Q: A proline stands in a loop between a helix and a strand of the target, a cation diffusion facilitator family transporter, and a nanobody is modelled against it.

The target is: MRSLGVLMDRELPDSERKRVREVVLSHPEARGLHDLRTRSTGTGEHIEFHLELDPDLTLARAHDITDDIEQHLRAAFPTAEFTIHQEPAGLEDERLDHRLRR

The starting binder is: QVQLVESGGGLVQPGGSLRLSCAASGFTFSDYSMSWVRQAPGEGFEWVSSISTLLITYDGDSAKGRFTTSRDDAKNTLYLQMSNLQPEDTGVYYCATSRADTPIGDYESWGQGTQVTVSS

Structure prediction before any mutation:
């Protein structure tokens, strides 16, 4: 039986999380990144995030951008596995009230 | 004060090569991602390439296979090696800065540009 009090998230260090953001956000068609989840495993890392892209892109173009970003991530984190969720940019506007509420 | 000064442009024949430089000052160069952006006459800006603080490069479709972007953090200088230049590469080439953990397309500072003209 799992304890109700604790699931342990073993996030990567802040420096590694910043490296992930830098690789992703250095693609000029990457409009943003959020919900970055990172976890150290016994043999590597698992890295998951939402990638914000222009809502007017074709599906094919969005896929190509994501593949290019993923290839660069694999070069930077060769033992990591990635889960990348594509998301239309503009959800940032819907979340603006969270930034204004403190 | 942030300054970005591009140089190395000029007139070249189709198939030729040029190396552009961007000298940076007034900020900690190694903390910023850098980009090359160009503007052809009568057109909008086109992203050419970018290089992160980790030396990860992304190339636009027009640059793939022909242009190589590099940086020398000790000299505060960004480079673009262009080869097999064609008339459609004609334009003003700008360097631009972005903070490392923000979208690189959110350029904070720009140079004044250097003219590249490819004509026979």
């Amino acid at each position: 039986m799992r304890s109700l009090g604790v699931l342990m998230d073993r996030e990567l260090p802040d420096s590694e999380r910043k490296r992930v953001r830098e690789v992703v956000l250095s693609h000029p068609e990457a409009r943003g990144l959020h919900d970055l989840r990172t976890r150290s495993t016994g043999t590597g890392e698992h890295i998951e995030f939402h990638l914000e892209l222009d809502p007017d892109l074709t599906l094919a173009r969005a896929h190509d951008i994501t593949d290019d970003i993923e290839q660069h991530l694999r070069a930077a984190f060769p033992t990591a596995e990635f889960t990348i969720h594509q998301e239309p940019a503009g959800l940032e506007d819907e979340r603006l009230d969270h930034r204004l509420r403190r | 004060q942030v300054q970005l000064v591009e140089s190395g442009g000029g007139l070249v024949q189709p198939g030729g090569s040029l190396r552009l430089s961007c000298a940076a000052s007034g900020f900690t160069f190694s903390d910023y991602s850098m980009s090359w952006v160009r503007q052809a006459p009568g057109e909008g800006f086109e992203w050419v390439s970018s290089i992160s603080t980790l030396l990860i490069t992304y190339d636009g479709d027009s640059a793939k296979g022909r242009f190589t972007t590099s940086r020398d953090d000790a000299k505060n200088t960004l480079y673009l090696q262009m080869s097999n230049l064609q008339p459609e590469d004609t334009g003003v080439y700008y360097c631009a800065t972005s903070r490392a953990d923000t979208p690189i397309g959110d350029y904070e500072s720009w140079g004044q540009g250097t003219q590249v003209t490819v004509s026979s």

How do they meet?

A: All structures and outcomes here are computed predictions, not measurements. Numbering runs sequentially along each chain, without an antibody scheme. That proline, target Pro28, lies against the binder's framework Trp47. The binder's CDR2 loop covers the helices bearing target Glu22 and His72, while CDR3 runs along target Leu25 to Arg31.

Q: Taking that as the working design, say whether Tyr58→Gln raises binding.

A: It doesn't; it lowers predicted binding. In CDR2, Tyr58 hydrogen-bonds to the backbone of target Val23 and nestles among Ser26, His27, Asp68, Ile69 and His72. With glutamine, no reliable pose emerges, probably because it cannot replace the ring's broad surface.

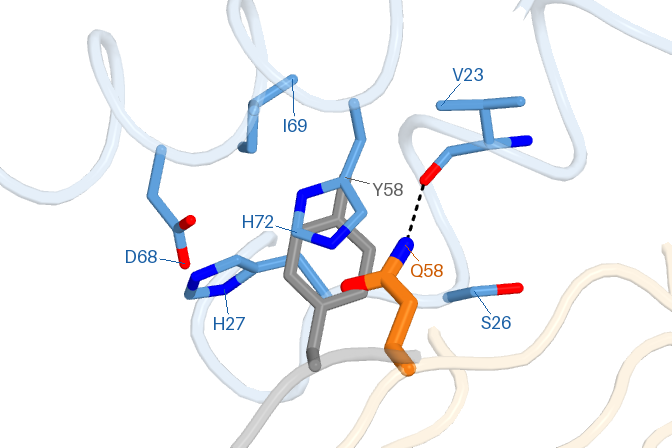
Tyr58→Gln, with the old side chain gray, the new one orange, and target residues including Val23 and His72 blue. In every panel, a dashed line is a polar contact in that particular model; only those that persist from model to model count as bonds in the text.

Q: Is Thr102→Phe likely to strengthen binding?

A: No, it is predicted to be roughly neutral. Both residues only graze target Leu25 from CDR3, so the ring apparently finds nothing more to hold. Thr102 stays.

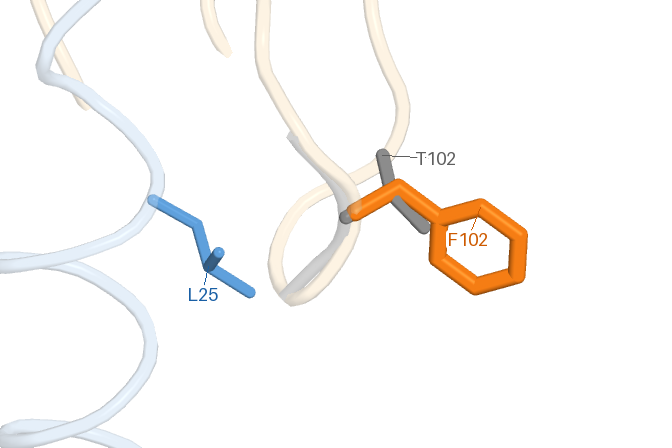
Thr102→Phe beside target Leu25.

Q: Against the working design, does Pro103→Ile + Ile104→Val improve binding?

A: Yes, predicted binding improves, and both CDR3 swaps carry forward. Position 103 keeps target Arg31 but leaves Leu25. Position 104 keeps target Ser26 and Pro28, giving up His27 and Leu25, including a backbone hydrogen bond to the latter.

Elsewhere, binder Ser50 meets target Pro28 and binder Lys64 forms a salt bridge with target Asp68, while binder Ser52 loses its packing and Thr53 its hydrogen bonds with target Glu22. The binder may sit better overall, but this trial cannot credit either swap alone.

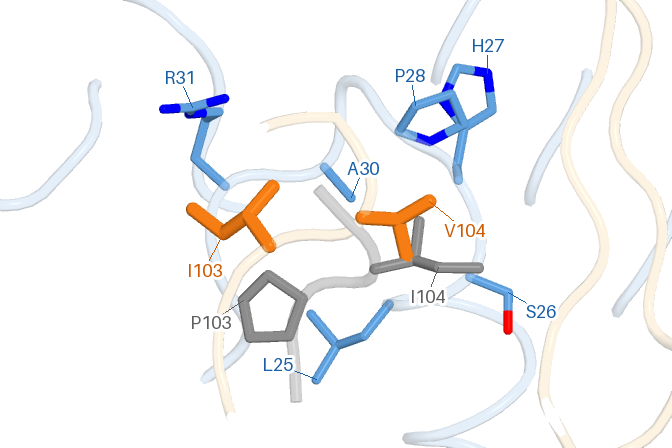
Pro103→Ile + Ile104→Val with target Leu25, Ser26, Pro28 and Arg31.

Q: Say whether Val104→Leu raises binding.

A: It doesn't; predicted binding falls sharply. Leucine retains target Ser26 and Pro28 and reaches Leu96 and Arg99, but the binder shifts and its Ser50 leaves target Pro28. The longer side chain seems to unseat it, despite the new contacts.

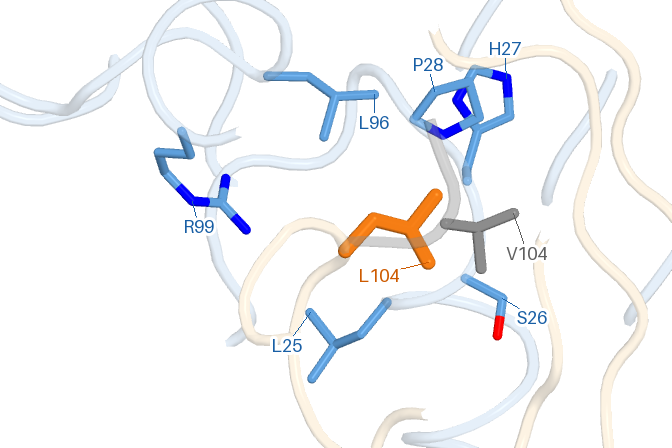
Val104→Leu with target Ser26, Pro28, Leu96 and Arg99.

Q: Is Gly105→Phe likely to strengthen binding?

A: No, it is expected to weaken it greatly. This CDR3 glycine makes a backbone-to-backbone hydrogen bond with target Pro28. Phenylalanine loses that bond and rests against target Arg31 and Asp93 in an altered pose. Having no side chain probably lets glycine approach closely.

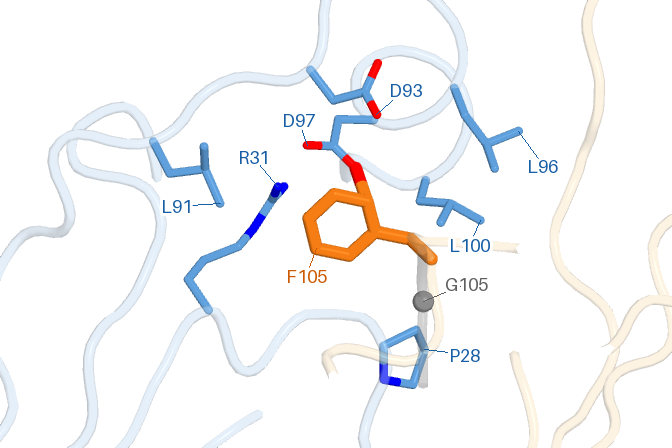
Gly105→Phe near target Pro28, Arg31 and Asp93, with the old binder laid onto the new pose.

Q: Does Ser50→Arg + Tyr58→Phe improve on the working design?

A: No, computed binding declines steeply. In CDR2, arginine trades target Pro28 for a hydrogen bond to Ser26. Phenylalanine lacks the hydroxyl that bonds to target Val23, and loses Asp68 and Ile69. The binder moves, regaining bonds to target Glu22 but breaking its Lys64 salt bridge. Either swap, or both, could be responsible.

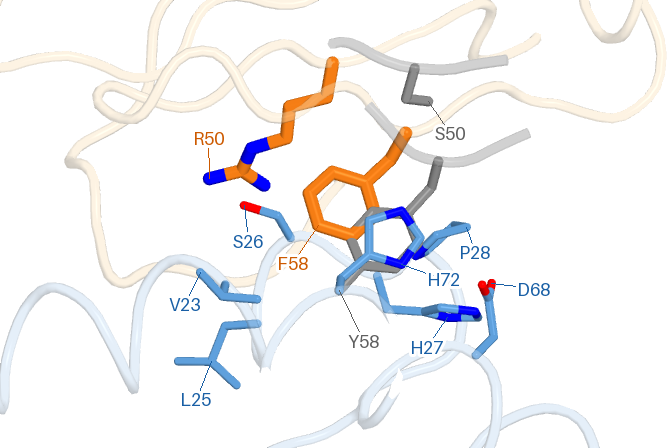
Ser50→Arg + Tyr58→Phe with target Val23, Ser26, Pro28 and His72.

Q: Say whether Val104→Tyr raises binding.

A: It doesn't; the prediction is far weaker, with no dependable pose. The ring is probably too bulky for valine's place against target Ser26 and Pro28.

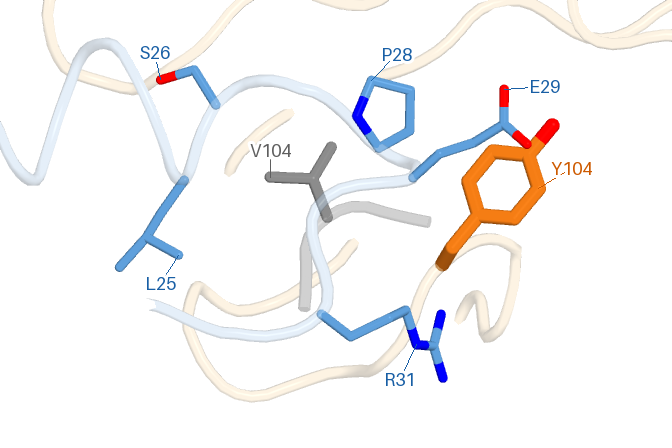
Val104→Tyr near target Ser26 and Pro28, with the variant laid onto the earlier pose.

Q: Is Ser50→Asp likely to strengthen binding?

A: No, modelled binding is much weaker. Serine touches target Pro28, whereas the aspartate version finds no convincing placement. Holding a charge against proline's nonpolar ring may be costly.

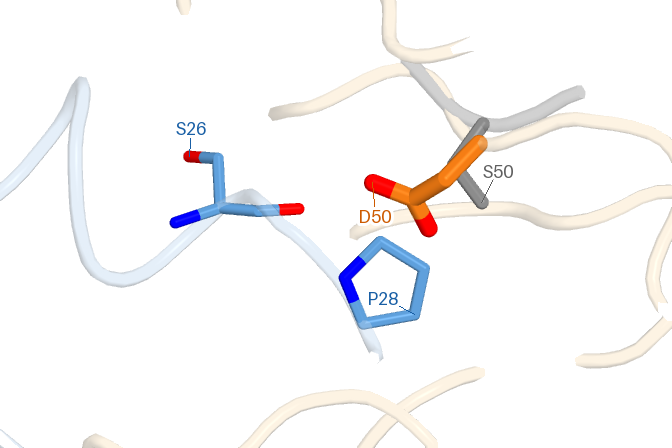
Ser50→Asp beside target Ser26 and Pro28.

Q: Compared with the working design, does Leu54→Val bind better?

A: Yes, predicted binding improves, and Val54 is kept. Both side chains lean on target Glu22 from CDR2, so the contacts don't explain the gain. Less hydrophobic bulk may suit this charged patch.

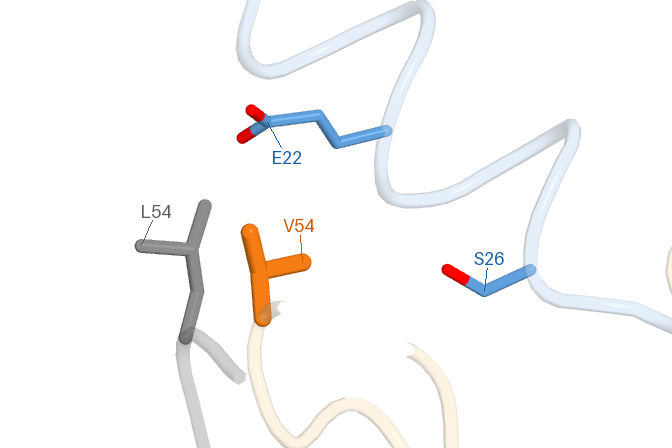
Leu54→Val beside target Glu22 and Ser26.

Q: Say whether Asp106→Asn raises binding.

A: It doesn't; it lowers computed binding greatly. Neither CDR3 residue holds a consistent target contact, yet binder Ser52 loses its hydrogen bond to target Ser26, and binder Ile56 leaves target Glu22. The negative charge may matter, though direct contacts don't show how.

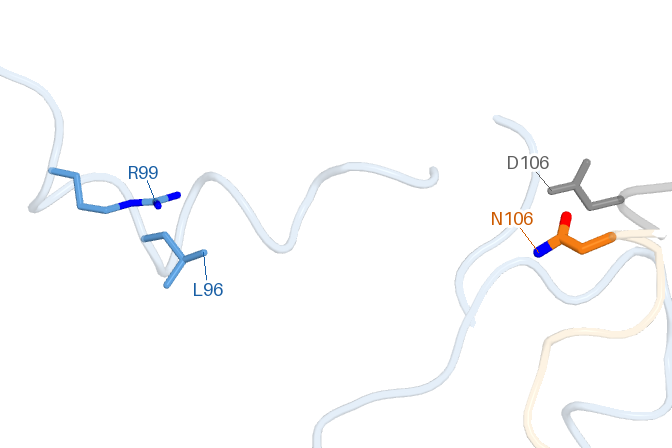
Asp106→Asn with target Leu96 and Arg99.

Q: Is Ile103→Pro likely to strengthen binding?

A: No, it is predicted to weaken it severely. Isoleucine lies against target Arg31, and restoring proline leaves no trustworthy pose. Isoleucine therefore matters in this background, perhaps because proline constrains the loop unfavorably beside binder Val104.

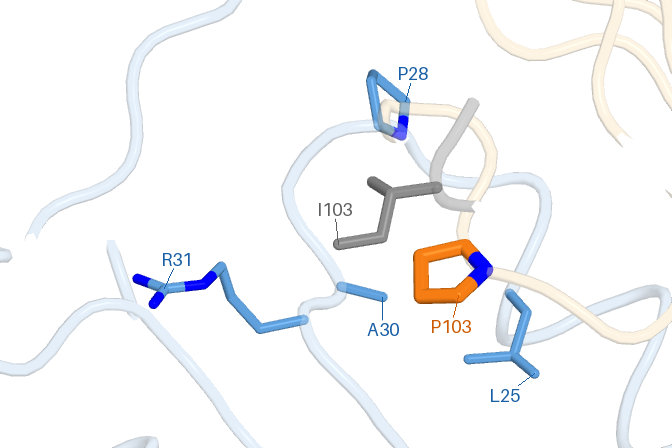
Ile103→Pro with target Leu25, Pro28 and Arg31.

Q: Does the Val104→Gln version bind better than the working design?

A: No, expected binding declines sharply, and the binder's placement becomes uncertain. A long, polar side chain seems a poor substitute for valine's compact fit on target Ser26 and Pro28.

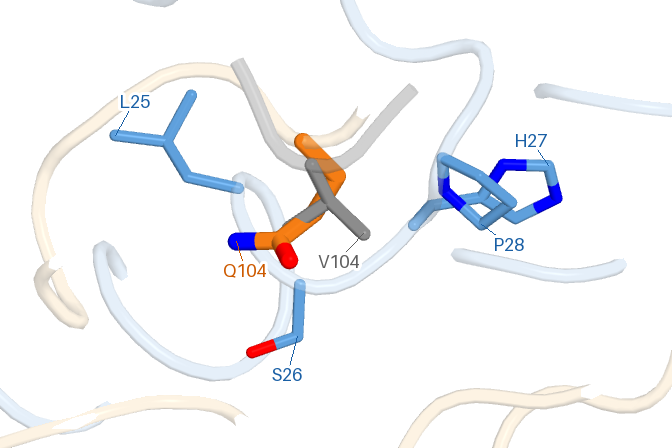
Val104→Gln beside target Ser26 and Pro28.

Q: Say whether Val104→Pro raises binding.

A: It doesn't; predicted binding drops a long way, again without a reliable pose. Proline is near valine's size, but it restricts the backbone and removes its amide hydrogen, which may spoil the fit against target Ser26 and Pro28.

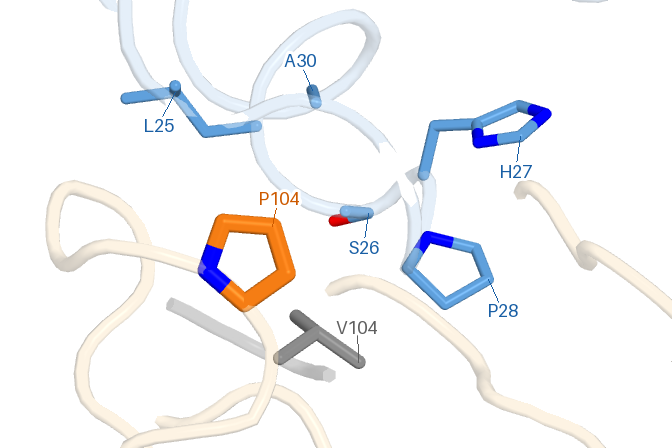
Val104→Pro with target Leu25, Ser26 and Pro28.

Q: Is Ser50→Met likely to strengthen binding?

A: No, computed binding is far weaker. Methionine touches target Ser26 instead of Pro28, and the binder shifts. Contacts appear elsewhere, but binder Ser52 loses its bond to target Ser26, and binder Val54 and Ile56 leave target Glu22. Position 50 appears to have little room.

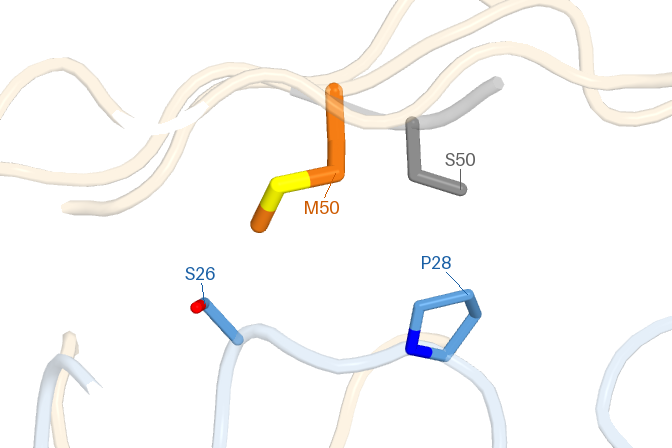
Ser50→Met beside target Ser26 and Pro28.

Q: Against the working design, does Ser52→Thr improve binding?

A: No, predicted binding declines. This CDR2 serine hydrogen-bonds to target Ser26, while threonine rests on Glu22 instead. In the changed pose, binder Ser33 and Thr53 bond to that glutamate, but binder Ser50 leaves target Pro28. The added methyl may be enough to displace the binder.

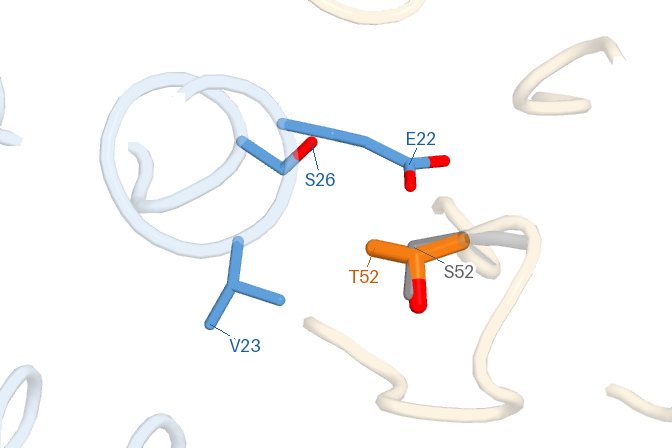
Ser52→Thr near target Glu22 and Ser26, with the old binder laid onto the new pose.

Q: Say whether Val54→Ala raises binding.

A: It does in the prediction, and Ala54 joins the working design. Valine presses on target Glu22, whereas alanine only brushes Arg19 and Glu22. The progression from leucine through valine to alanine suggests that hydrophobic bulk is unhelpful beside these charges.

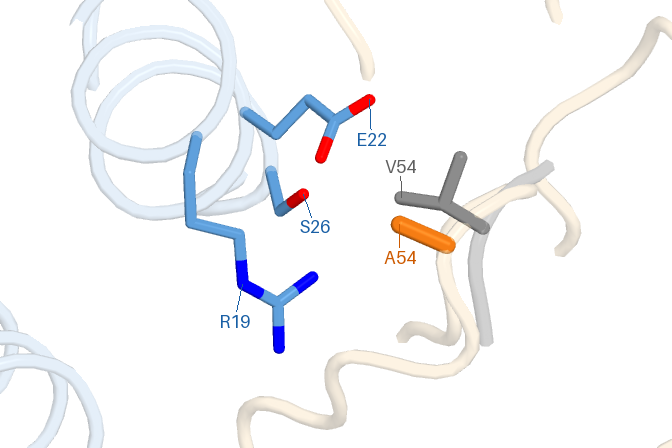
Val54→Ala with target Arg19, Glu22 and Ser26.

Q: Is Ala54→Val + Ala100→Gly likely to strengthen binding?

A: No, modelled binding weakens greatly, with no clear pose. Beforehand, Ala54 skims target Arg19 and Glu22, and Ala100 in CDR3 has no lasting contact. Since the earlier Val54 design holds a pose, glycine probably adds to the damage, perhaps by loosening the loop.

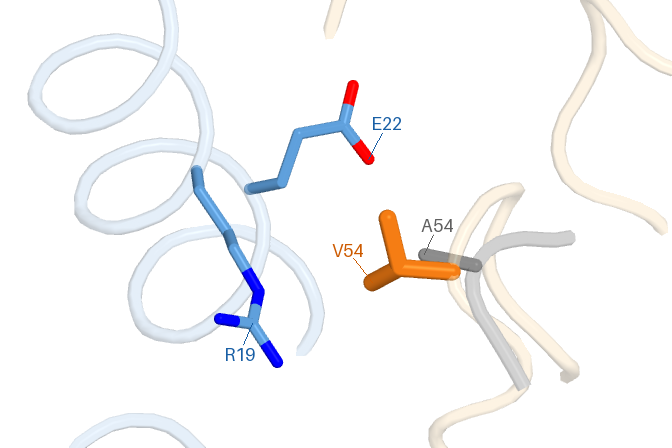
Ala54→Val beside target Arg19 and Glu22.

Q: Does Val104→Ile improve on the working design?

A: No, predicted binding declines. Both residues meet target Ser26 and Pro28, so the contacts leave the difference unexplained. Isoleucine shares valine's branching near the backbone, which may be why it costs less than the other replacements.

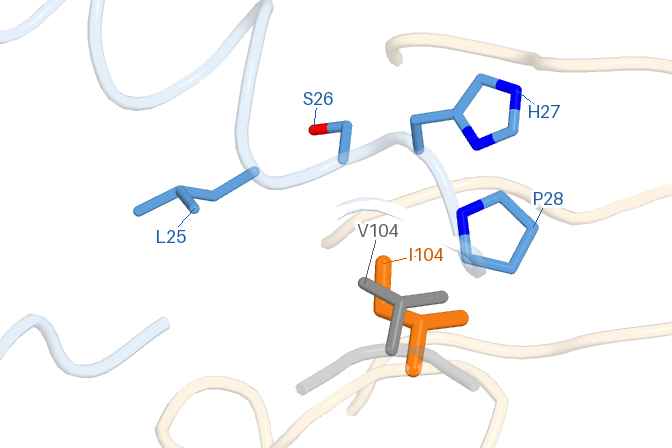
Val104→Ile beside target Ser26 and Pro28.

Q: Which design comes out best?

A: The one carrying Leu54→Ala + Pro103→Ile + Ile104→Val. It is predicted to bind far better than the start, with a confidently modelled interface.

Its sequence is: QVQLVESGGGLVQPGGSLRLSCAASGFTFSDYSMSWVRQAPGEGFEWVSSISTALITYDGDSAKGRFTTSRDDAKNTLYLQMSNLQPEDTGVYYCATSRADTIVGDYESWGQGTQVTVSS

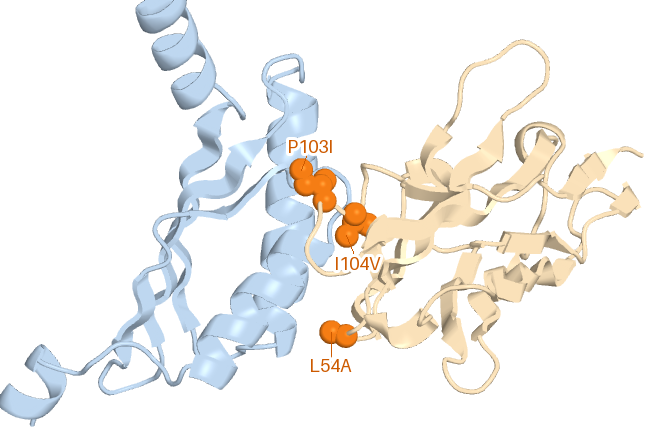
The final complex, with the target pale blue, the binder pale orange, and side chains that differ from the start as orange spheres.

Q: What does this target want from a binder?

A: The predictions favor compact residues around target Ser26 and Pro28. Binder Ser50 and Val104 join Trp47 against the proline, Gly105 bonds to its backbone, and binder Ser52 bonds to target Ser26.

On the helices, they favor binder Tyr58 with its ring and hydroxyl, and a small Ala54. Binder Ile56 adds packing, Thr57 bonds through its backbone to target His72, and binder Lys64 pairs with target Asp68. At target Arg31, they favor the binder's branched Ile103 and acidic Asp106, whose salt bridge in the final model may explain why asparagine fares poorly.

They disfavor enlarging binder positions 50, 52, 104 or 105, placing proline at 103 or 104, removing the ring at 58 or the charge at 106, and probably glycine at 100. Extra contacts alone are a poor guide, since several weaker variants gain them while slipping from their seat around target Pro28.